A binder at this site has to cover exposed hydrophobic side chains while accommodating the charged groups, mostly acidic, that lie among them. The site spans helices and a strand of a RelE/ParE family toxin from a type II toxin-antitoxin system of Nitrobacteraceae.

Target sequence: MQLRYSRYVRSDLDTIWDTIAPHGVFTADAWLDKIEARFAQLLQFPYSAPIHSEIAANARALVVERWLVIYSVTSDSVDIIRVVDGARDLSRLDLPTD

Starting antibody Fv: VH: EVQLVESGGGLVQPGGSLRLSCAASGFFIIMHTIHWVRQAPGKGLEWVASITPDEDETSYADSVKGRFTISADTSKNTAYLQMNSLRAEDTAVYYCARERYAGKYPKFDYWGQGTLVTVSS VL: DIQMTQSPSSLSASVGDRVTITCRASQSIGNNLAWYQQKPGKAPKLLIYSASILQSGVPSRFSGSRSGTDFTLTISSLQPEDFATYYCQQFDSSTGLKATFGQGTKVEIK

Here is the predicted structure of the unmutated complex.
Amino acid sequence: MQLRYSRYVRSDLDTIWDTIAPHGVFTADAWLDKIEARFAQLLQFPYSAPIHSEIAANARALVVERWLVIYSVTSDSVDIIRVVDGARDLSRLDLPTD
Amino acid sequence: EVQLVESGGGLVQPGGSLRLSCAASGFFIIMHTIHWVRQAPGKGLEWVASITPDEDETSYADSVKGRFTISADTSKNTAYLQMNSLRAEDTAVYYCARERYAGKYPKFDYWGQGTLVTVSS
Amino acid sequence: DIQMTQSPSSLSASVGDRVTITCRASQSIGNNLAWYQQKPGKAPKLLIYSASILQSGVPSRFSGSRSGTDFTLTISSLQPEDFATYYCQQFDSSTGLKATFGQGTKVEIK
Repeated sequence: MQLRYSRYVRSDLDTIWDTIAPHGVFTADAWLDKIEARFAQLLQFPYSAPIHSEIAANARALVVERWLVIYSVTSDSVDIIRVVDGARDLSRLDLPTD
Repeated sequence: EVQLVESGGGLVQPGGSLRLSCAASGFFIIMHTIHWVRQAPGKGLEWVASITPDEDETSYADSVKGRFTISADTSKNTAYLQMNSLRAEDTAVYYCARERYAGKYPKFDYWGQGTLVTVSS
Repeated sequence: DIQMTQSPSSLSASVGDRVTITCRASQSIGNNLAWYQQKPGKAPKLLIYSASILQSGVPSRFSGSRSGTDFTLTISSLQPEDFATYYCQQFDSSTGLKATFGQGTKVEIK
């Protein structure tokens, strides 16, 4: 089981960092480490977070405090689709075409 | 915890080849930049090469261009340095280091303990 | 390419001394400079990045500053564990993933 990232994830993590960093660069770095560590949990337990078909077919969302990790599971991968603020309007979220 | 572990060093004759490995744990290399930095005995640090796997980007120091190739296998969470046409001046401890992707401020925040490459006849 | 000129190459100091090490960039690099400490037989350890931001877990006696293309690492009161070699490093994100280290400064017991 391998980890894959959509083209949006790098920019999503930059946005999260930029949001936190005014309150402390160490805090921002620590939160990004915490979010990335939760990806390891998804590799071990890929179906542990609930399905959110309102986002996309077969999409799942893991809550990490105030953020959502939107992902899907294939036969051999956990695909991280988006990492966004949980208060964001998910209906306007850009998703990869595949 | 974040770790980088280098392996594959050893004694090799001039003109020979070695492949170094940098096994990562505690983070996923797909989003980060992995660097190779070497240090000849009694000398300073010299940057060698870098790879950002998700953007398929590599870079090399002039001293190794055409002889060394950096690569990554994101499914094994491991970066590699293929070293060909080795010379005596390539003798060094080779470190791998992580450049943290997010955080906007470039830094090498984690380093491996290094692997020794000796090029001698 | 960008060259980093680090000075002095070595210095002798006593515990409690204030130590100052400088690096000069051959052209403007903004704040894209880091400082590392290395002890014999060990990997380098990050002290400061972005010229002046202290890495988590690094003692507050370490500080960094910038004036134009001149960068300074200061140890306000040298401790026994601070005897080591120090390197500056620039990042050249404008032309790819290249980096350059200074030549190093060895801090020795007086």

Numbering is sequential along each chain. Binder residues are marked VH or VL, and unmarked residues belong to the toxin. Each step is compared with the reference, the best design up to that point. All structures and binding effects are computed rather than measured, and may be mistaken.

Step 1 combines VH Y101P with VL S56A. VH Tyr101 lies against Arg10 and Asp14 and hydrogen-bonds to the Arg10 backbone, while VL Ser56 grazes Phe26. This variant is predicted to bind the target about as well as the reference, which stands. VH Pro101 makes no steady contact, and VL Ala56 rests on Phe26. Either the tyrosine contributes little or the two edits offset each other.

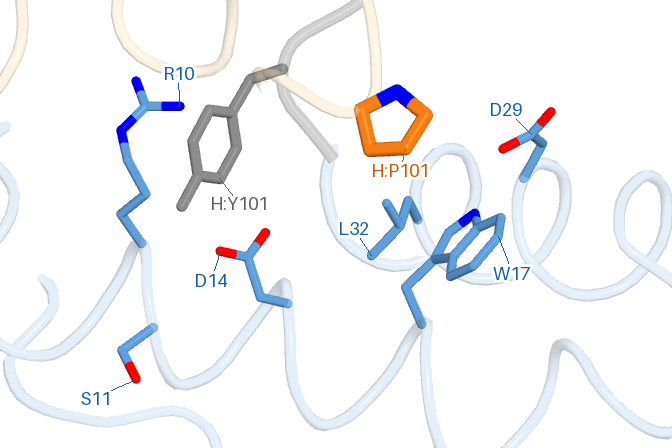
VH Y101P near Arg10 and Asp14, with the old side chain in gray, the new one in orange and target residues in blue. Each close-up shows one of several predicted models, with close polar atoms joined by dashes; the text follows the consensus of the predictions, so the two can differ.

Step 2 pairs VH G103A with VH Y105G. VH Gly103 only brushes Trp17, whereas VH Tyr105 covers Trp17 and Val25. In this binder, the edits reduce predicted binding and are dropped. VH Ala103 lightly touches Trp17 and Asp29, and VH Gly105 has no lasting contact. Uncovering the hydrophobic patch is a plausible cause, although the alanine may also contribute.

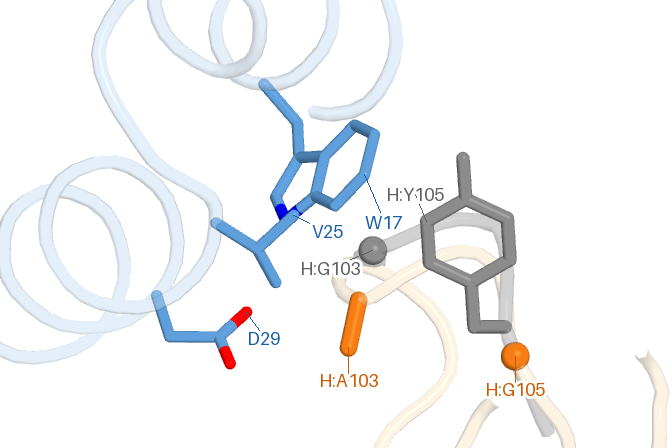
VH G103A and Y105G with Trp17, Val25 and Asp29.

Step 3 makes VH F28E in CDR-H1. The phenylalanine sits among Leu3, Glu36, Phe39, Ala40 and Leu43, and its backbone hydrogen-bonds to Glu36. With this edit installed, the Fv is expected to prove an inferior binder. VH Glu28 retains only Leu3, and new salt bridges from VH Arg98 to Asp33 and VH Arg100 to Glu36 do not make up the loss. A carboxylate probably fits poorly on a largely nonpolar patch bordered by an acid.

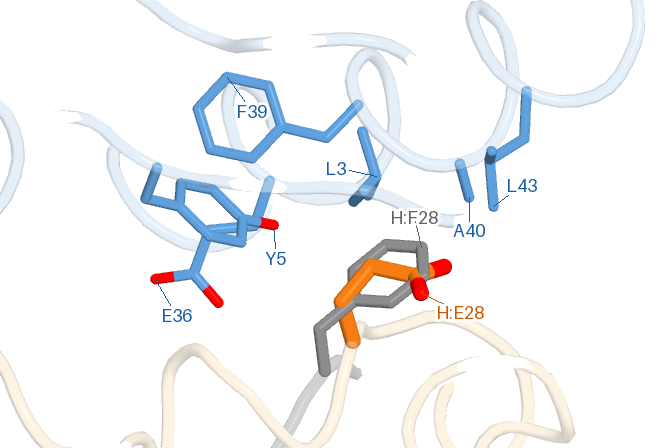
VH F28E with Leu3, Glu36, Phe39, Ala40 and Leu43.

Step 4 brings together VH T52I, A102G and K104R. VH Thr52 grazes Arg10, VH Ala102 meets Leu32, and VH Lys104 lies along Trp17 while pairing with Asp18. Introducing these edits gives essentially no shift in computed binding, and none is kept. VH Ile52 remains marginal, VH Gly102 loses its contact, and VH Arg104 keeps both of the lysine's partners. Either long cation seems able to span the tryptophan and reach the acid.

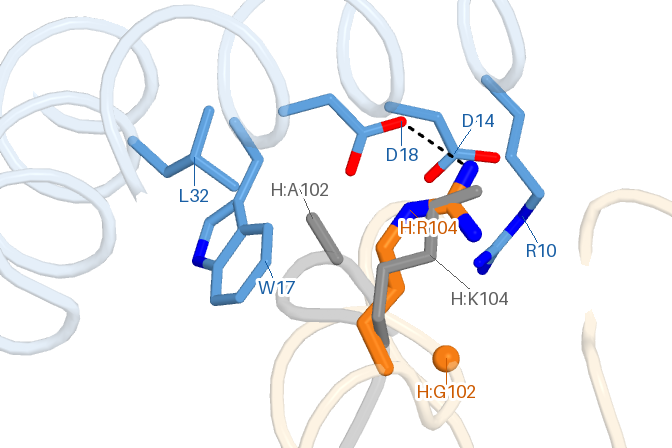
VH K104R and A102G with Trp17, Asp18 and Leu32.

Step 5 tests VH Y105M and K107N, replacing the tyrosine on Trp17 and Val25 and the lysine that forms a salt bridge with Asp29. For this variant, the modelled interface binds much as before, so the reference stays. VH Met105 covers the same patch, suggesting that an aromatic ring is not required. VH Asn107 gives up the salt bridge, a loss perhaps balanced by new packing of VH Tyr101 against Leu32.

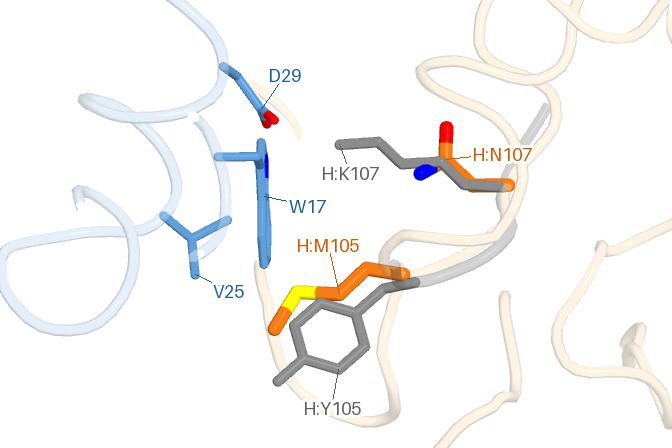
VH Y105M and K107N with Trp17, Val25 and Asp29.

Step 6 makes VH G103I, at the glycine that skims Trp17. In this binder, the edit leaves predicted binding about the same and is not retained. VH Ile103 packs against Asp14. The loop apparently has room for it, but a nonpolar group may gain little from an acidic neighbour.

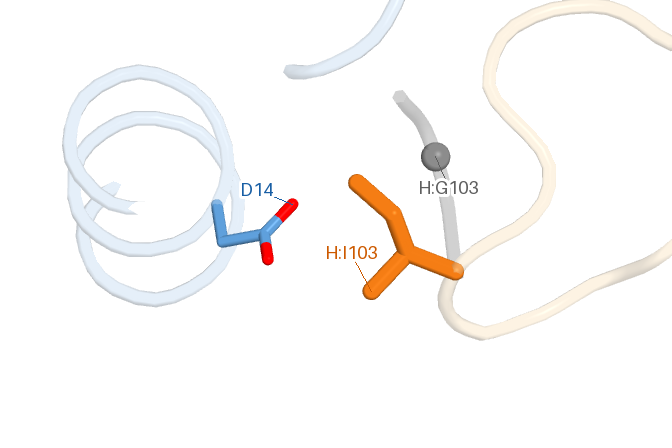
VH G103I beside Asp14, with the old binder laid onto the new pose.

Step 7 combines VH T52I with VH Y101T. The old threonine grazes Arg10, and the tyrosine contacts Arg10 and Asp14, with a hydrogen bond to the Arg10 backbone. With both installed, the Fv is predicted to be a superior binder and becomes the reference. VH Ile52 still hardly reaches Arg10, while VH Thr101 packs against it. VH Arg100 gains Leu32 and VH Ala102 gains Asp14, although VH Asp54 loses its salt bridge to Arg10. The smaller residue at VH 101 may let CDR-H3 settle more closely, but neither edit is tested alone.

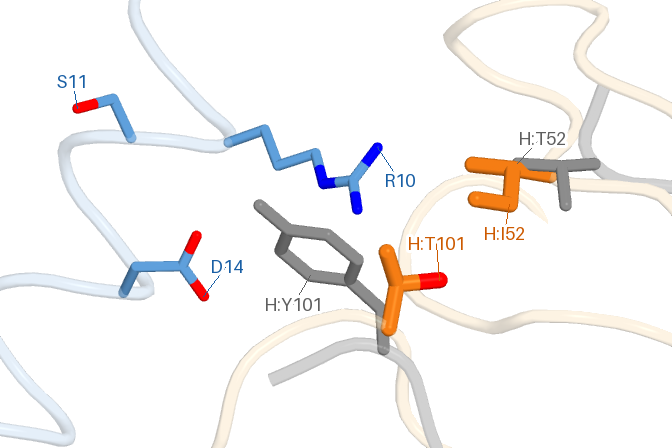
VH Y101T and T52I with Arg10, Ser11 and Asp14.

Step 8 adds VH E55D, VH A102V and VL S93D. VH Glu55 packs and pairs with Arg10, VH Ala102 now touches Leu13 and Asp14, and VL Ser93 has no steady contact. Introducing them yields an improvement in predicted binding, and all are carried forward. VH Val102 extends its packing to Trp17 and Leu32, VH Asp55 keeps just the salt bridge, and VL Asp93 finds no partner. Fuller occupation of this mostly hydrophobic patch by valine is an attractive explanation, though the edits are not separated.

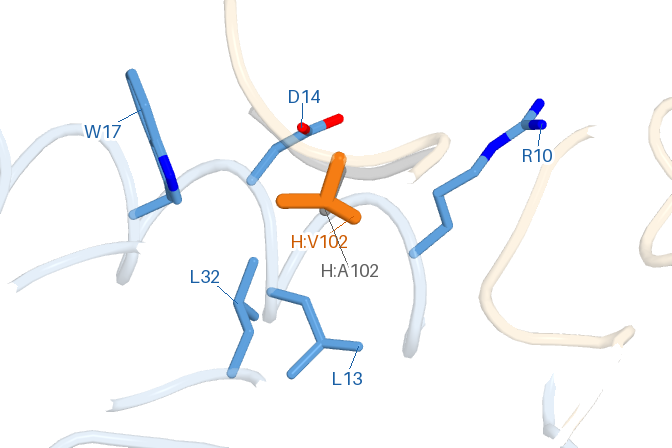
VH A102V with Leu13, Asp14, Trp17 and Leu32.

Step 9 makes VH F27N, I30F and Y105R. VH Phe27 only brushes Glu36, VH Ile30 lies on the strand at Leu3, Arg4 and Tyr5, and VH Tyr105 covers Trp17 and Val25. For this variant, the interface is predicted to bind far worse. The pose shifts: VH Asn27 meets Ala37, VH Phe30 leaves the strand, and VH Arg105 merely skims Trp17 and Asp18. VH Phe28 also loses Leu3 and Glu36, as VH Ile29 moves onto Leu3 and Phe39. Displacement of CDR-H1 is the likely cost, but this step cannot assign it to one edit.

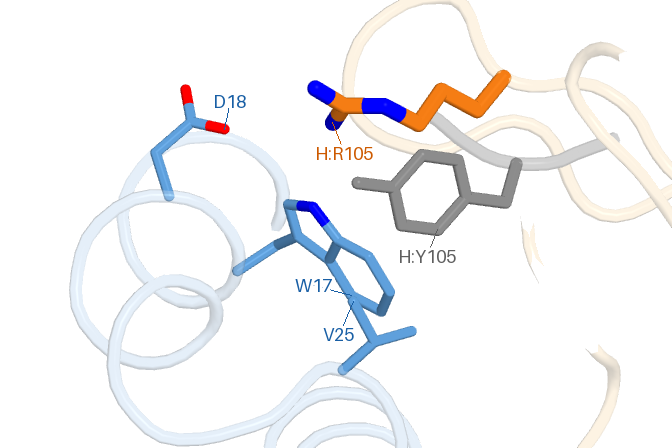
VH Y105R with Trp17, Asp18 and Val25.

Step 10 makes VH K107R, at the lysine paired with Asp29. In this binder, the edit boosts computed binding and enters the reference. VH Arg107 keeps the salt bridge, and VH Arg100 trades its Leu32 contact for packing and a salt bridge at Asp29. The broad guanidinium group may organize this charged cluster better than lysine, whose replacement in step 5 carries no net penalty.

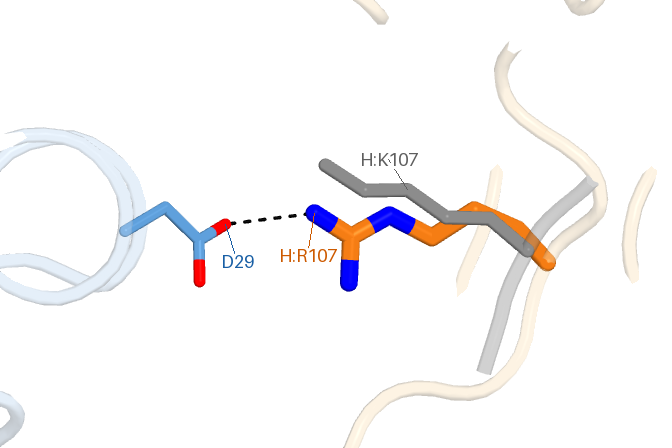
VH K107R with Asp29.

Step 11 applies VH F27N and Y105R to the new reference, where the phenylalanine still grazes Glu36 and the tyrosine rests on Trp17 and Val25. With the pair installed, the Fv is expected to be a far inferior binder. VH Asn27 contacts Ala40, and VH Arg105 keeps both of the tyrosine's partners. VH Met31 and VH Thr101 gain hydrogen bonds to Arg10, but VH Ile30 loses Arg4, VH Asp55 loses Arg10 and VH Ser75 loses Gln2. Such scattered losses suggest a disturbance that spreads beyond the edited side chains.

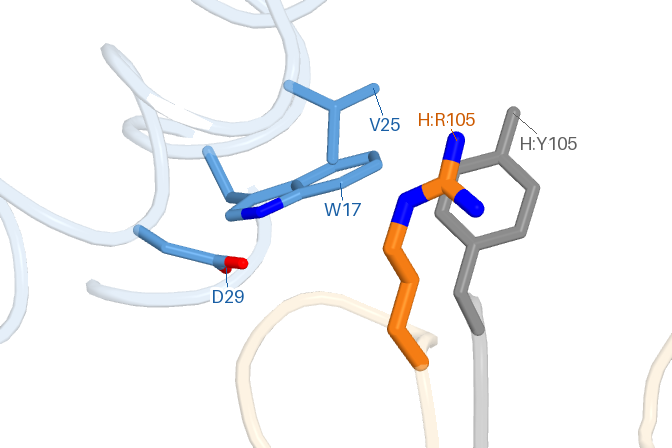
VH Y105R with Trp17, Val25 and Asp29.

Step 12 makes VH Y105R alone, again replacing the tyrosine on Trp17 and Val25. Introducing it produces no appreciable shift in predicted binding, and the tyrosine stays. VH Arg105 holds Val25, the VH Gly103 backbone hydrogen-bonds to Asp14, and VH Arg100 loses its salt bridge to Asp29. Comparison with step 11 implicates VH F27N in that large decline, at least alongside this arginine. The slight target contact of VH Phe27 does not explain this; its ring may instead support the shape of CDR-H1.

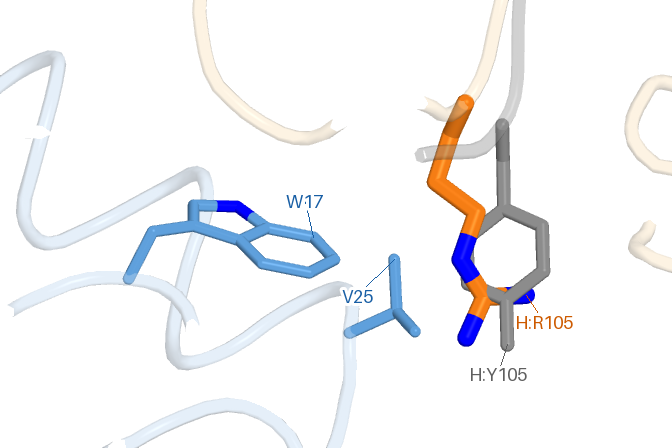
VH Y105R with Trp17 and Val25.

Step 13 combines VH I30F, H32Y and E57D. VH Ile30 lies against Arg4 and Tyr5, VH His32 hydrogen-bonds to Glu36, and VH Glu57 has no regular partner. This variant is modelled to bind the target about equally well and is set aside. VH Phe30 contacts Tyr5, Val9 and Arg10, and both it and VH Pro53 make backbone hydrogen bonds to Arg10. VH Tyr32 only brushes Asp33 and Glu36, VH Asp57 stays unengaged, VH Met31 loses Tyr5 and VH Thr101 loses Arg10. Gains and losses plausibly cancel.

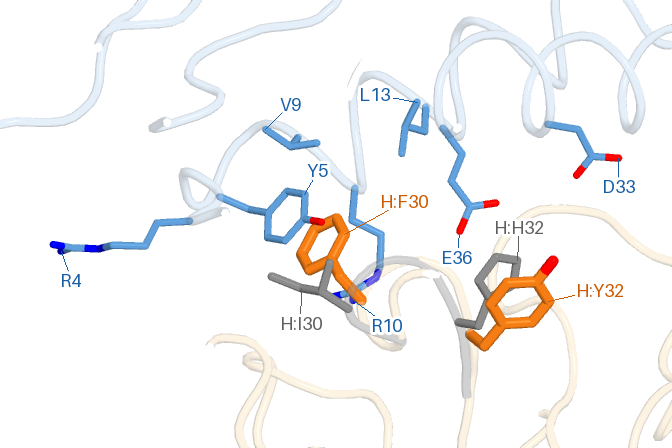
VH I30F and H32Y with Arg4, Tyr5, Val9, Arg10, Asp33 and Glu36.

Step 14 makes VH G103F, where the glycine now lightly touches Asp14 and Trp17. In this binder, the edit reduces predicted binding. VH Phe103 only grazes Asp14, and the adjacent VH Val102 loses Trp17. Since isoleucine is tolerated in the starting design, the difficulty may be the large ring in particular, or crowding next to the valine.

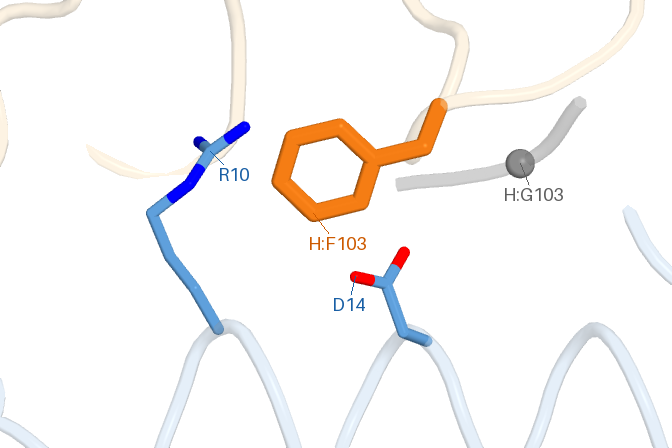
VH G103F with Arg10 and Asp14, the old binder laid onto the new pose.

Step 15 tests VH I30Q, D54W and R100G. VH Ile30 touches Arg4 and Tyr5, VH Asp54 is again paired with Arg10, and VH Arg100 forms salt bridges with Asp29 and Asp33. With these installed, the Fv is predicted to prove a much poorer binder. VH Gln30 keeps Tyr5, VH Trp54 lies on Tyr5 and Arg10, and VH Gly100 makes no stable contact. VH Asp55 and VH Thr101 also release Arg10. Lost charge pairing in both regions probably outweighs a new bridge from VH Arg98 to Asp33, although each edit's share is unknown.

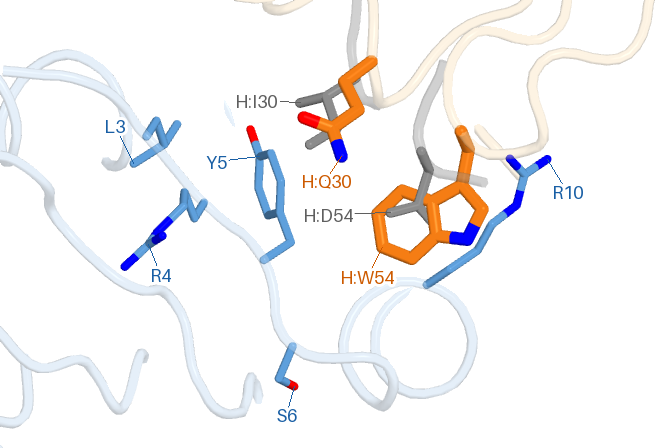
VH D54W and I30Q with Arg4, Tyr5 and Arg10.

Step 16 makes VH F28E, V102Y and R107W. The phenylalanine occupies the patch around Phe39, the valine contacts Leu13, Asp14, Trp17 and Leu32, and the arginine pairs with Asp29. Introducing these edits brings a steep decline in computed binding. The complex cannot be placed reliably, so no new contacts can be described. The glutamate is already unfavorable in step 3, and a bulky tyrosine and the loss of a cation may compound its effect.

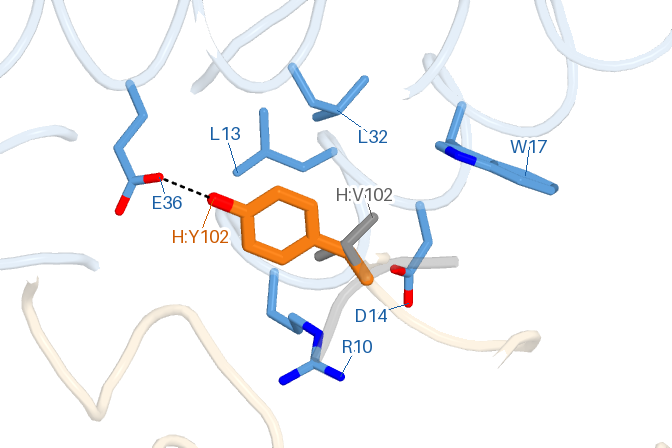
VH V102Y with Leu13, Asp14, Trp17 and Leu32.

The best design overall is the reference from step 10, carrying VH T52I, E55D, Y101T, A102V and K107R together with VL S93D. It is predicted to bind far better than the starting Fv, and its interface is modelled with confidence.

Final sequence: VH: EVQLVESGGGLVQPGGSLRLSCAASGFFIIMHTIHWVRQAPGKGLEWVASIIPDDDETSYADSVKGRFTISADTSKNTAYLQMNSLRAEDTAVYYCARERTVGKYPRFDYWGQGTLVTVSS VL: DIQMTQSPSSLSASVGDRVTITCRASQSIGNNLAWYQQKPGKAPKLLIYSASILQSGVPSRFSGSRSGTDFTLTISSLQPEDFATYYCQQFDDSTGLKATFGQGTKVEIK

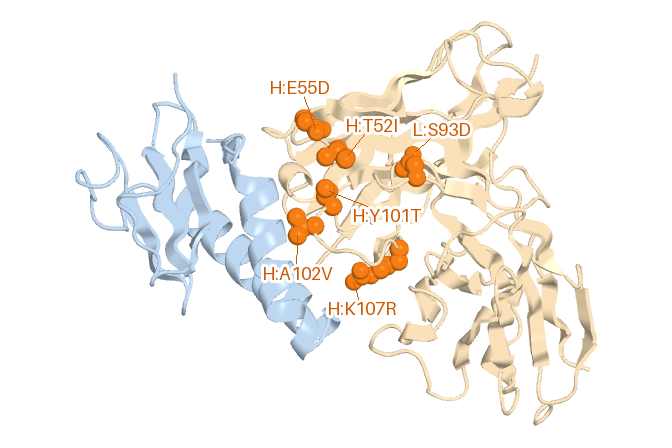
The whole final complex, with the target in pale blue, the binder in pale orange and side chains that differ from the start as orange spheres.

The predictions favor a VH-led interface that covers the hydrophobic patches and pairs the charges beside them. The preferred packing comes from an aromatic VH Phe28 against Leu3, Phe39, Ala40 and Leu43, and a compact, nonpolar VH Val102 among Leu13, Trp17 and Leu32, with the small VH Thr101 alongside. VH 105 appears to need enough side chain to reach Val25, and tyrosine, methionine and arginine all serve. Arginines at VH 100 and 107 suit the acidic Asp29 and Asp33 region, a long cation at VH 104 suits Trp17 and Asp18, and acids at VH 54 and 55 complement Arg10. Several of these preferences rest on combined edits.

The predictions disfavor an acid at VH 28, a large ring at VH 103 and asparagine in place of VH Phe27, even though that residue scarcely meets the toxin. Less directly, they also argue against glycine at VH 100 or 105 and bulky aromatics at VH 102 and 107.